# Reading a minibinder's interface with RecX

The target, regulatory protein RecX: MTDRHAAARAALEAALAAASSGPAAPEPARRPRRSKAWQPIPGDPESDLQTRDSEPDAHDVARQIVLRQLAMAPRSRKQLRDKLKQRECPDDVAEAVLDRMTEVGLIDDEAFAGMLVRSQQAGRGLAKRALARELRTKGVDDETARATLDAIDPNAERDQAERLVAKKLRSMHGLDVLVQKRRLAGMLARKGYPADLSMAVIRDALALAQEHQRD

The starting design, a 69-residue minibinder: MSEKEKLNEKLGKEFEDAFFKGLMKADGDEDISQDEFEDILKKTLKDLKKKYGSLVNMDMFKDFFDFFQ

Computed backbone of the complex, before any changes:
């Protein structure tokens, strides 16, 4: 089982190395580069008459497109399907390639969803409702998105809301309290925090700030 | 807690959730203006009253309004 994932990763690395040396066949093992039709395998006169490079297999072309996309960044299955469609790949070829790459673990929407959530939490402080919108936009299905989001620790989400409020409150020194409440609620709502959590965090932060001022 | 008090709590939470969804859809990353905030609030109340009619009592949301007024 782990041998399949190791083999899939090794195949990705080999295909990336071939692509970095120029437009080359996506899968390794046995073929010369496909690039220049004028430089066939030396020493074989029949190679000059063969149509070896005349028309690449549509599955090989699709496979190379997908591998190149994955080498640049994590991608969802839908993003890869959309790229193949943009490149005018026939739908049956696209689905066959995507199915195979999902089967061997190169395409993994659960892993993609996990990475996206961690990135958006760390970079933008997003909570579940906004993360759900991001996952949907990236083509993650509802079941995978729900499973990924259900794993989020509610205590970590509250801690993040507290940090966001404390940071923004420092930039609002001297503003009227009602203006502060409105802007803090707007910020947390846009980042996807639920109403009860947001109001509690804002209330506690403002009460603490008033206590320190009174002293 | 009576069944009436449980219904009031449920409607209060539904209102708060709908209001925050309204805030989430507000345009841009800029701080929300007082006018936009009030417009979303009024729309949320109107929609809740349309859905539940006479079950909605404005006094059940007084603490929420006092927090933001």
């Amino acid at each position: 089982m782990t041998d399949r994932h190791a083999a899939a990763r090794a195949a990705l690395e080999a295909a990336l190395a071939a692509a970095s040396s120029g437009p080359a066949a996506p899968e390794p093992a046995r073929r010369p580069r496909r690039s220049k039709a004028w430089q066939p395998i030396p020493g074989d006169p029949e190679s000059d008459l063969q149509t070896r490079d005349s028309e690449p297999d549509a599955h090989d072309v699709a496979r190379q497109i997908v591998l190149r996309q994955l080498a640049m960044a994590p991608r969802s299955r839908k993003q890869l399907r959309d790229k193949l469609k943009q490149r005018e790949c026939p739908d049956d070829v696209a689905e066959a390639v995507l199915d195979r790459m999902t089967e061997v673990g190169l395409i993994d929407d659960e892993a993609f969803a996990g990475m996206l959530v961690r990135s958006q939490q760390a970079g933008r402080g997003l909570a579940k409702r906004a993360l759900a919108r991001e996952l949907r936009t990236k083509g993650v299905d509802d079941e995978t998105a729900r499973a990924t989001l259900d794993a989020i620790d509610p205590n970590a989400e509250r801690d993040q809301a507290e940090r966001l409020v404390a940071k923004k409150l420092r930039s609002m020194h001297g503003l009227d309290v009602l203006v502060q409440k409105r802007r803090l609620a707007g910020m947390l709502a846009r980042k996807g925090y639920p109403a009860d959590l947001s109001m509690a965090v804002i209330r506690d932060a403002l009460a603490l700030a008033q206590e320190h001022q009174r002293d | 807690m009576s069944e009436k008090e449980k219904l009031n709590e449920k409607l209060g939470k539904e209102f708060e959730d709908a209001f925050f969804k309204g805030l989430m859809k507000a345009d841009g990353d800029e701080d929300i203006s007082q006018d936009e905030f009030e417009d979303i609030l009024k729309k949320t109340l109107k929609d809740l009253k349309k859905k539940y009619g006479s079950l909605v009592n404005m006094d059940m949301f007084k603490d929420f309004f006092d927090f933001f007024q």

The site on RecX was mostly helical. Small or nonpolar residues such as A185, A189, A195 and M199 lay among basic ones, including R129, K181, R182, R183 and R190. The binder met this surface with the first and third of its three helices, the loop after the first, and the start of the second.

All structures and changes in binding described here were computed, and none was measured. A script chose the swaps and made each variant from the working design, the best one up to that point, which also served as the comparison.

## The loop and the chain end

With E30F in place, the binder was predicted to bind about as before. Binder residue E30, in the loop, had made a backbone hydrogen bond with target R190, whereas the phenylalanine only grazed that arginine. Binder E16 also gained a contact with target M199. The ring brought no evident advantage, and the working design kept E30.

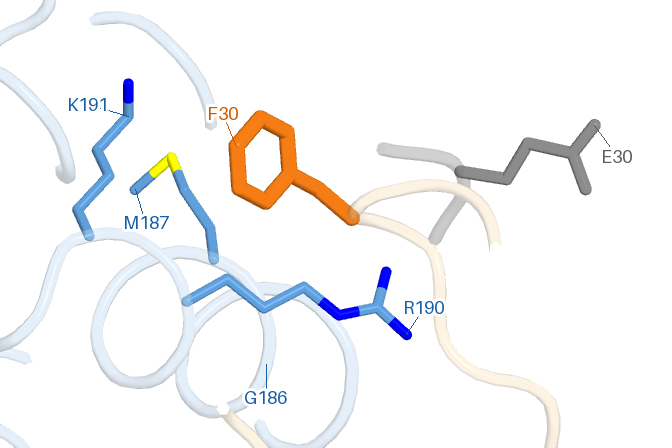
E30F near target G186, M187, R190 and K191, with the old side chain in gray, the new one in orange and target residues in blue. Throughout, dashed lines are the polar contacts of just the one model drawn; the text follows the consensus of the predictions, so the two can differ.

I'd call Q69Y a winner for predicted binding. At the binder's C-terminus, the tyrosine merely brushed target L178, as the glutamine had. Elsewhere, binder Q34 came to rest against target R182, and binder F64 lost touch with target M199. These contacts did not readily explain the gain. The variant became the working design.

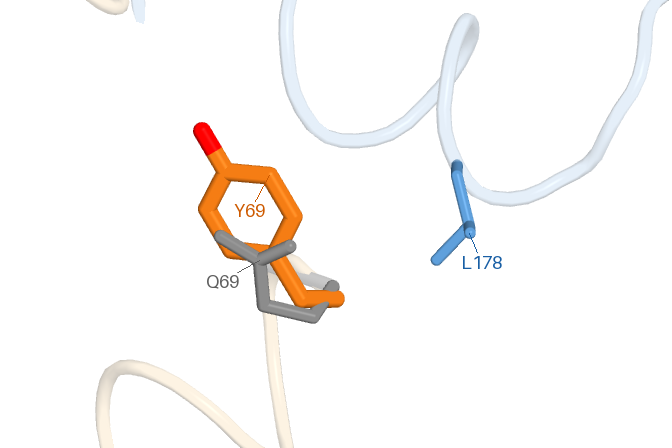
Q69Y beside target L178.

Provided E30A was present, the binder's grip was expected to stay much the same. Alanine kept the hydrogen bond to target R190, which made sense for a bond formed by the main chain. Together with E30F, this suggested that the acidic side chain mattered little. The swap was not carried forward.

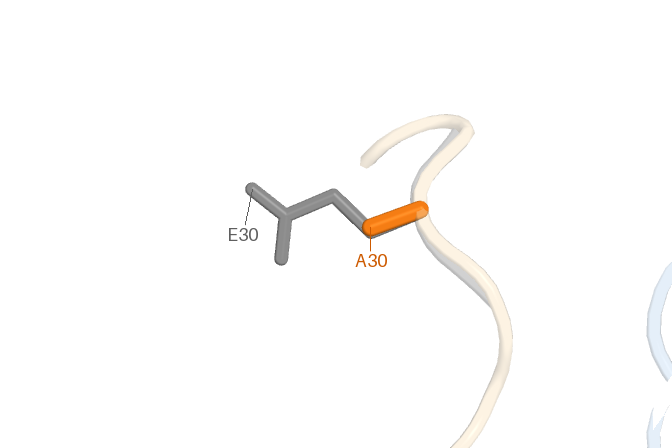
E30A, with no target residue near enough to be drawn.

## The first helix and its neighbors

Once F20L was introduced, the binder was predicted to bind far more loosely. From the first helix, F20 had lain against target A189, A195 and S198. Leucine kept A189 and reached P194 but gave up the others, while binder M24 lost A189 and binder F68 lost M199. Small target residues can offer a shallow floor for a flat ring, and a branched leucine probably covered it less well. F20 stayed.

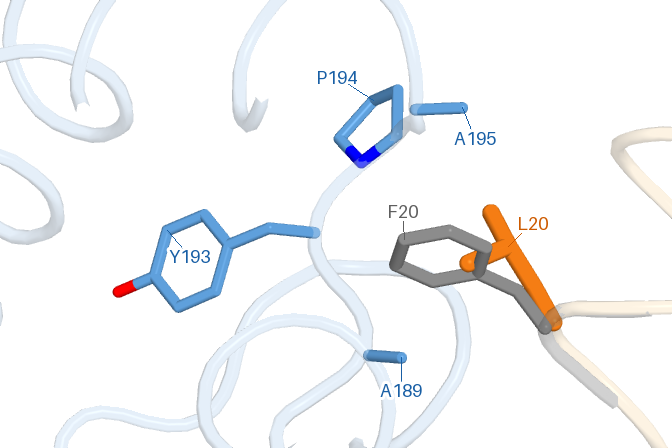
F20L among target A189, Y193, P194 and A195, with the old binder overlaid on the new pose.

I'd count M24F/Q34E as a win for modelled binding. In the first helix, F24 touched the same target residues as the methionine: R129, A130, R133, A189, R190 and G192. A rigid ring can lie well against alanines and the hydrocarbon stems of arginines. In the second helix, E34 kept the glutamine's contact with target R182 and added a salt bridge to it.

Other binder residues adjusted too. E36 formed a salt bridge with target R190, and F68 gained packing and a backbone hydrogen bond with R182, which I32 no longer leaned on. Neither swap could be credited alone, and both entered the working design.

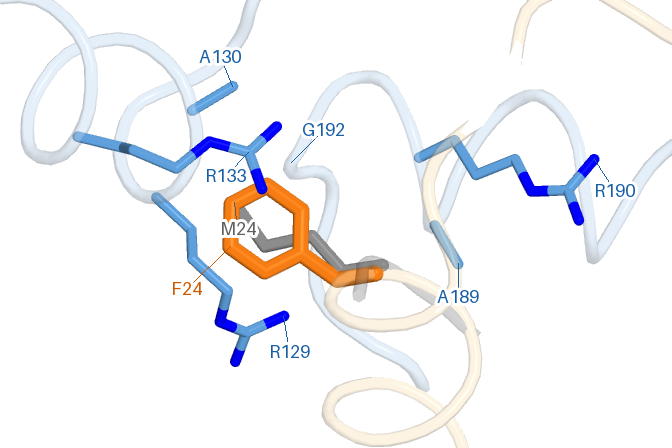
M24F among target R129, A130, R133, A189, R190 and G192, with the old binder overlaid on the new pose.

With N8D/F24R present, the binder's hold was predicted to loosen. Binder position 8, early in the first helix, had no lasting contact as either residue. R24 still touched target R129 and A189 but lost the rest of the ring's patch, and it brought a positive charge close to R129. The contact of binder K21 with R129 and the E36 salt bridge to R190 also vanished. Repulsion and poorer packing at 24 were the likelier causes, though N8D could not be excluded. Both swaps were dropped.

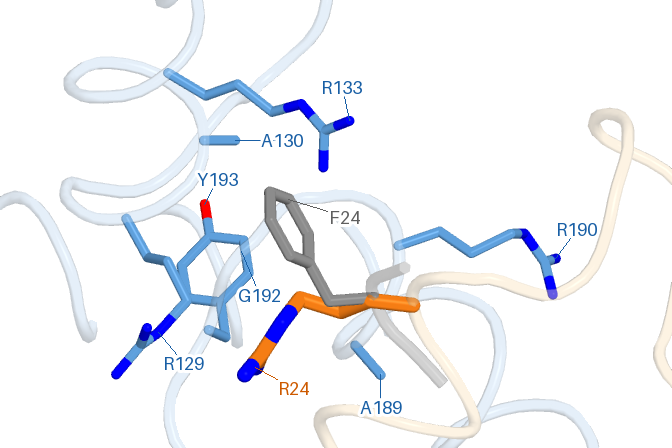
F24R near target R129, A130, R133, A189 and R190.

The L23V/E34D variant was predicted to bind much as the working design did. In the first helix, valine kept the leucine's contact with target A189 and added R190. The shorter acid at 34 retained the salt bridge to target R182 but no longer packed against it. Binder E38 gained its own bridge to R182, while F24 lost A189 and the backbone bond to R190 passed from E30 to D29. Gains and losses may have balanced, and the working design was unchanged.

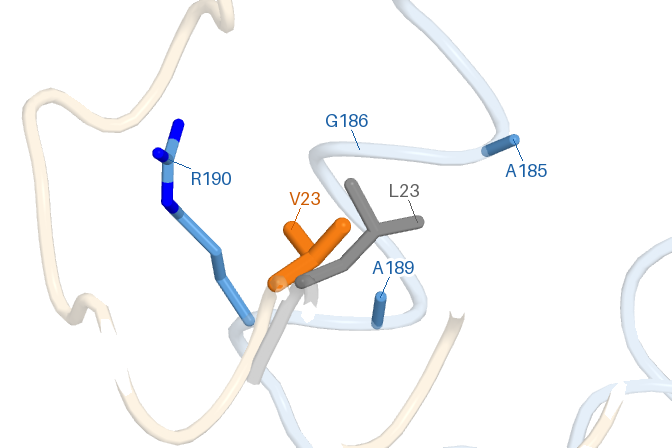
L23V beside target A185, G186, A189 and R190.

I'd call F24K/K62R a heavy loser for predicted binding. Of the ring's packing partners, K24 kept only target A189, and its charge sat near both R129 and R133. In the third helix, K62 had only skimmed target H5, and R62 found no stable partner. Again binder K21 lost R129 and E36 lost its bridge to R190. Although neither basic residue at 24 was tested alone, the repeated pattern suggested that this arginine-lined patch disfavored positive charge. Neither swap was kept.

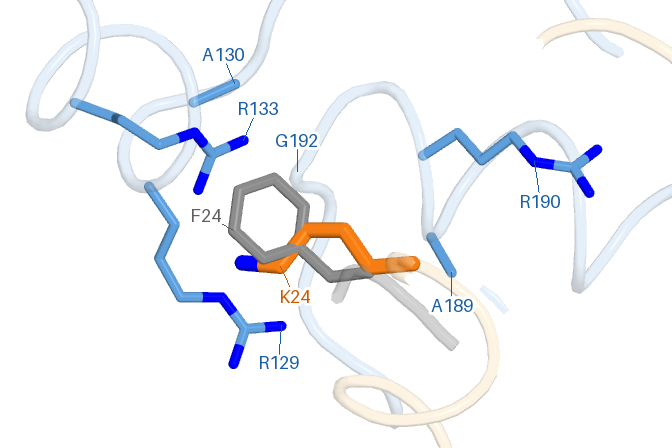
F24K near target R129, A130, R133, A189, R190 and G192.

Given F20S, the binder's hold was expected to weaken. In the working design, F20 spanned target A185, A189, A195, S198 and M199. Serine touched only A195 among these, and its new hydrogen bond with R129 apparently did not repay the lost nonpolar surface. The penalty was milder than for leucine, so size alone could not account for both results, which also came from different working designs. The ring was retained.

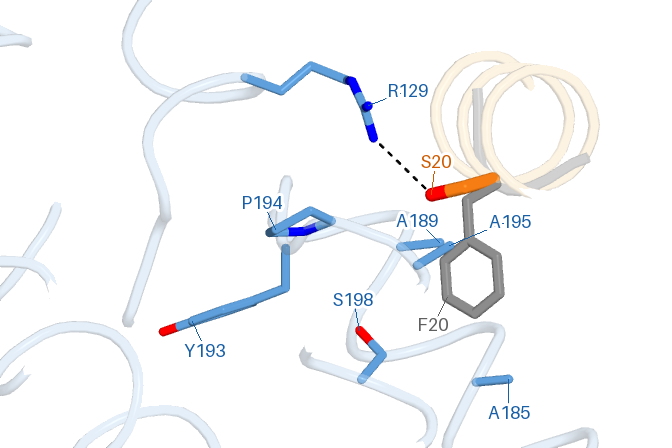
F20S with target R129, A185, A189, A195 and S198.

Once L23M/M58K was introduced, predicted binding remained about level. The flexible methionine at 23 extended the leucine's contact with target A189 to A185 and G186. In the third helix, M58 had rested on target R9, L12 and E13, and lysine held on to none of them. Either both changes mattered little or one offset the other. The pair was set aside.

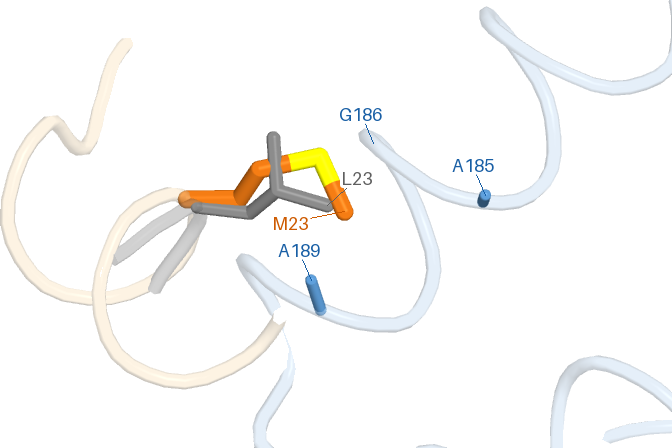
L23M against target A185, G186 and A189.

## Around target R182 and R190

I'd judge Y69D a loser for computed binding. The terminal tyrosine by then lay against target R182, whereas aspartate only brushed L178, and neighboring binder F68 lost its backbone hydrogen bond to R182. An acid might have seemed a natural partner for arginine, but no salt bridge formed. With glutamine also having fared worse than tyrosine, a bulky aromatic residue seemed to suit the chain end. Y69 remained.

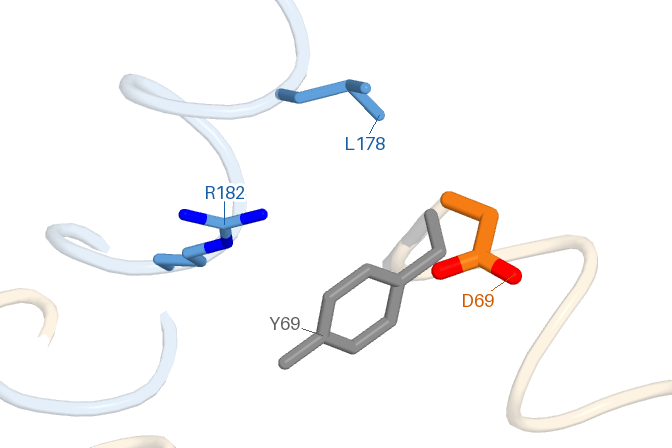
Y69D near target L178 and R182.

Provided G28W/L45H was present, the binder's hold was predicted to change little. Loop residue G28 had scarcely reached target R190, while tryptophan lay against G186 and R190 and made a backbone hydrogen bond with the latter. However, binder E30 and E36 both lost their bonds to R190, and H45 in the second helix gave up the leucine's contact with target L16. The added surface may simply have replaced what was lost. Neither swap was adopted.

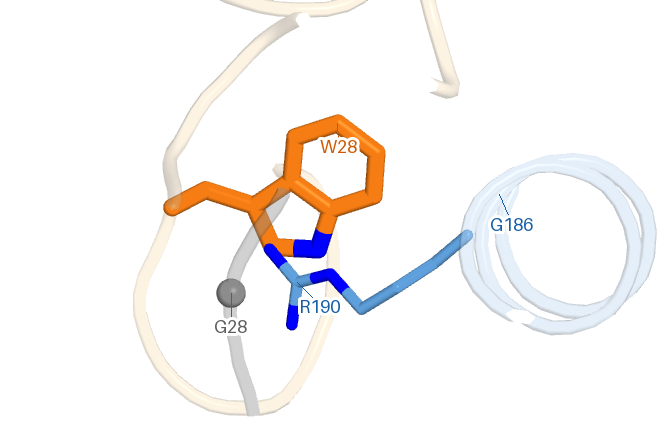
G28W beside target G186 and R190, with the old binder overlaid on the new pose.

With F68Q in place, the binder was predicted to bind much more weakly. Near the end of the third helix, F68 had nestled against target K181, R182, A185 and M199, with its backbone bonded to R182. Glutamine made no lasting contact, and the binder shifted on the target. Binder F67 lost K181 and R203, and Y69 lost R182. Because one swap did all this, the ring appeared to anchor the whole end of the helix. F68 stayed.

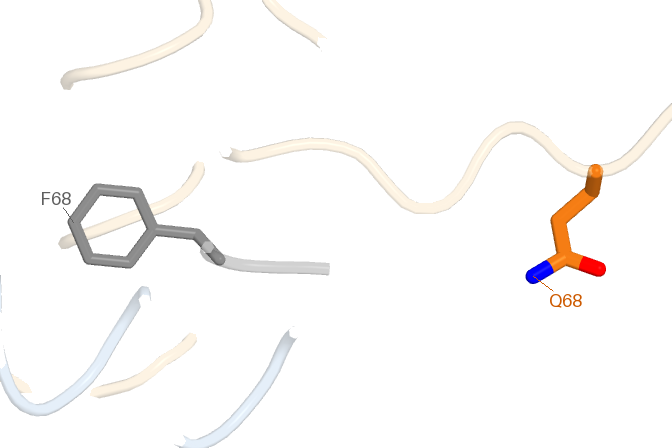
F68Q, with the old binder overlaid on the new pose and no target residue near enough to be drawn.

I'd rate F37Y/F68N a large loss for predicted binding. In the second helix, Y37 leaned on target R182 just as the phenylalanine had. N68 lost all the contacts of F68, and the binder again moved. Binder L23, A26 and G28 gained backbone hydrogen bonds to target R190, but D31 lost its salt bridge with R183. Since F68Q alone had been similarly damaging, removing that ring was probably explanation enough, leaving the effect of F37Y unknown. Both swaps were discarded.

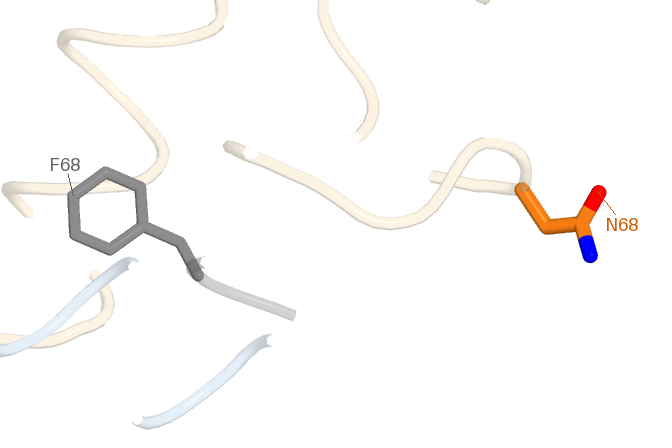
F68N, with the old binder overlaid on the new pose and no target residue in drawing range.

Given E34I, the binder's hold was expected to stay roughly as it was. Isoleucine still packed against target R182 but could not form the glutamate's salt bridge, and binder F68 lost its backbone bond to that arginine while Y69 lost contact with it. The bridge therefore looked dispensable, at least with a nonpolar replacement. This hinted that M24F had mattered more in the earlier pair, without proving it. E34 was kept.

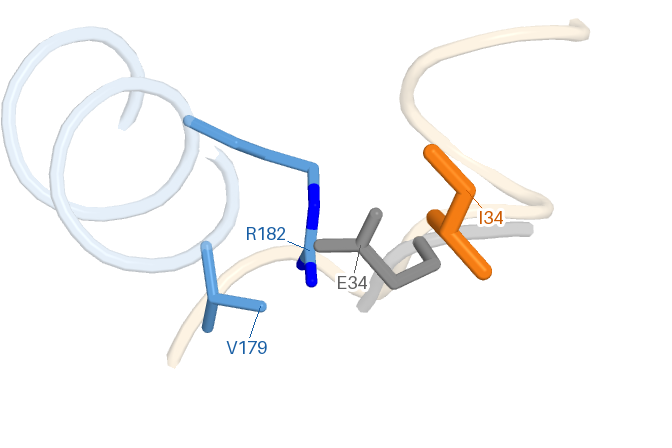
E34I beside target V179 and R182.

## The whole interface

The best design carried M24F/Q34E/Q69Y. It was predicted to bind better than the starting design, and its interface was modelled with confidence.

Its sequence: MSEKEKLNEKLGKEFEDAFFKGLFKADGDEDISEDEFEDILKKTLKDLKKKYGSLVNMDMFKDFFDFFY

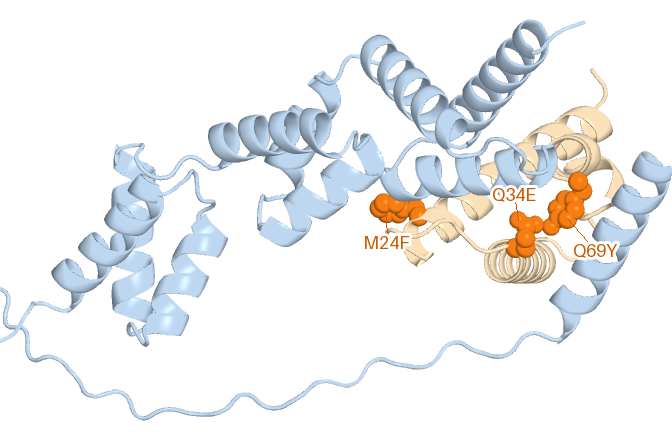
The final complex, with the target in pale blue, the binder in pale orange and the side chains changed by M24F/Q34E/Q69Y as orange spheres.

## What RecX wants from a binder

Despite the site's many positive charges, the predictions favored aromatic packing above all. Binder F20 covered the surface around target A189 and A195, and F68 sat among K181, R182, A185 and M199, the clearest cases supported by single swaps. They also favored tyrosine at 69 and a nonpolar residue at 24, with phenylalanine in the best design. Binder F67 packed broadly, and D27 and D31 formed salt bridges, but these were never swapped.

Positions 30 and 34 tolerated loss of their acids, and 23 appeared to accept other nonpolar residues, though only in paired swaps. The predictions argued against leucine or serine at 20, polar amides at 68, aspartate at 69 and, less directly, positive charge at 24 beside target R129 and R133.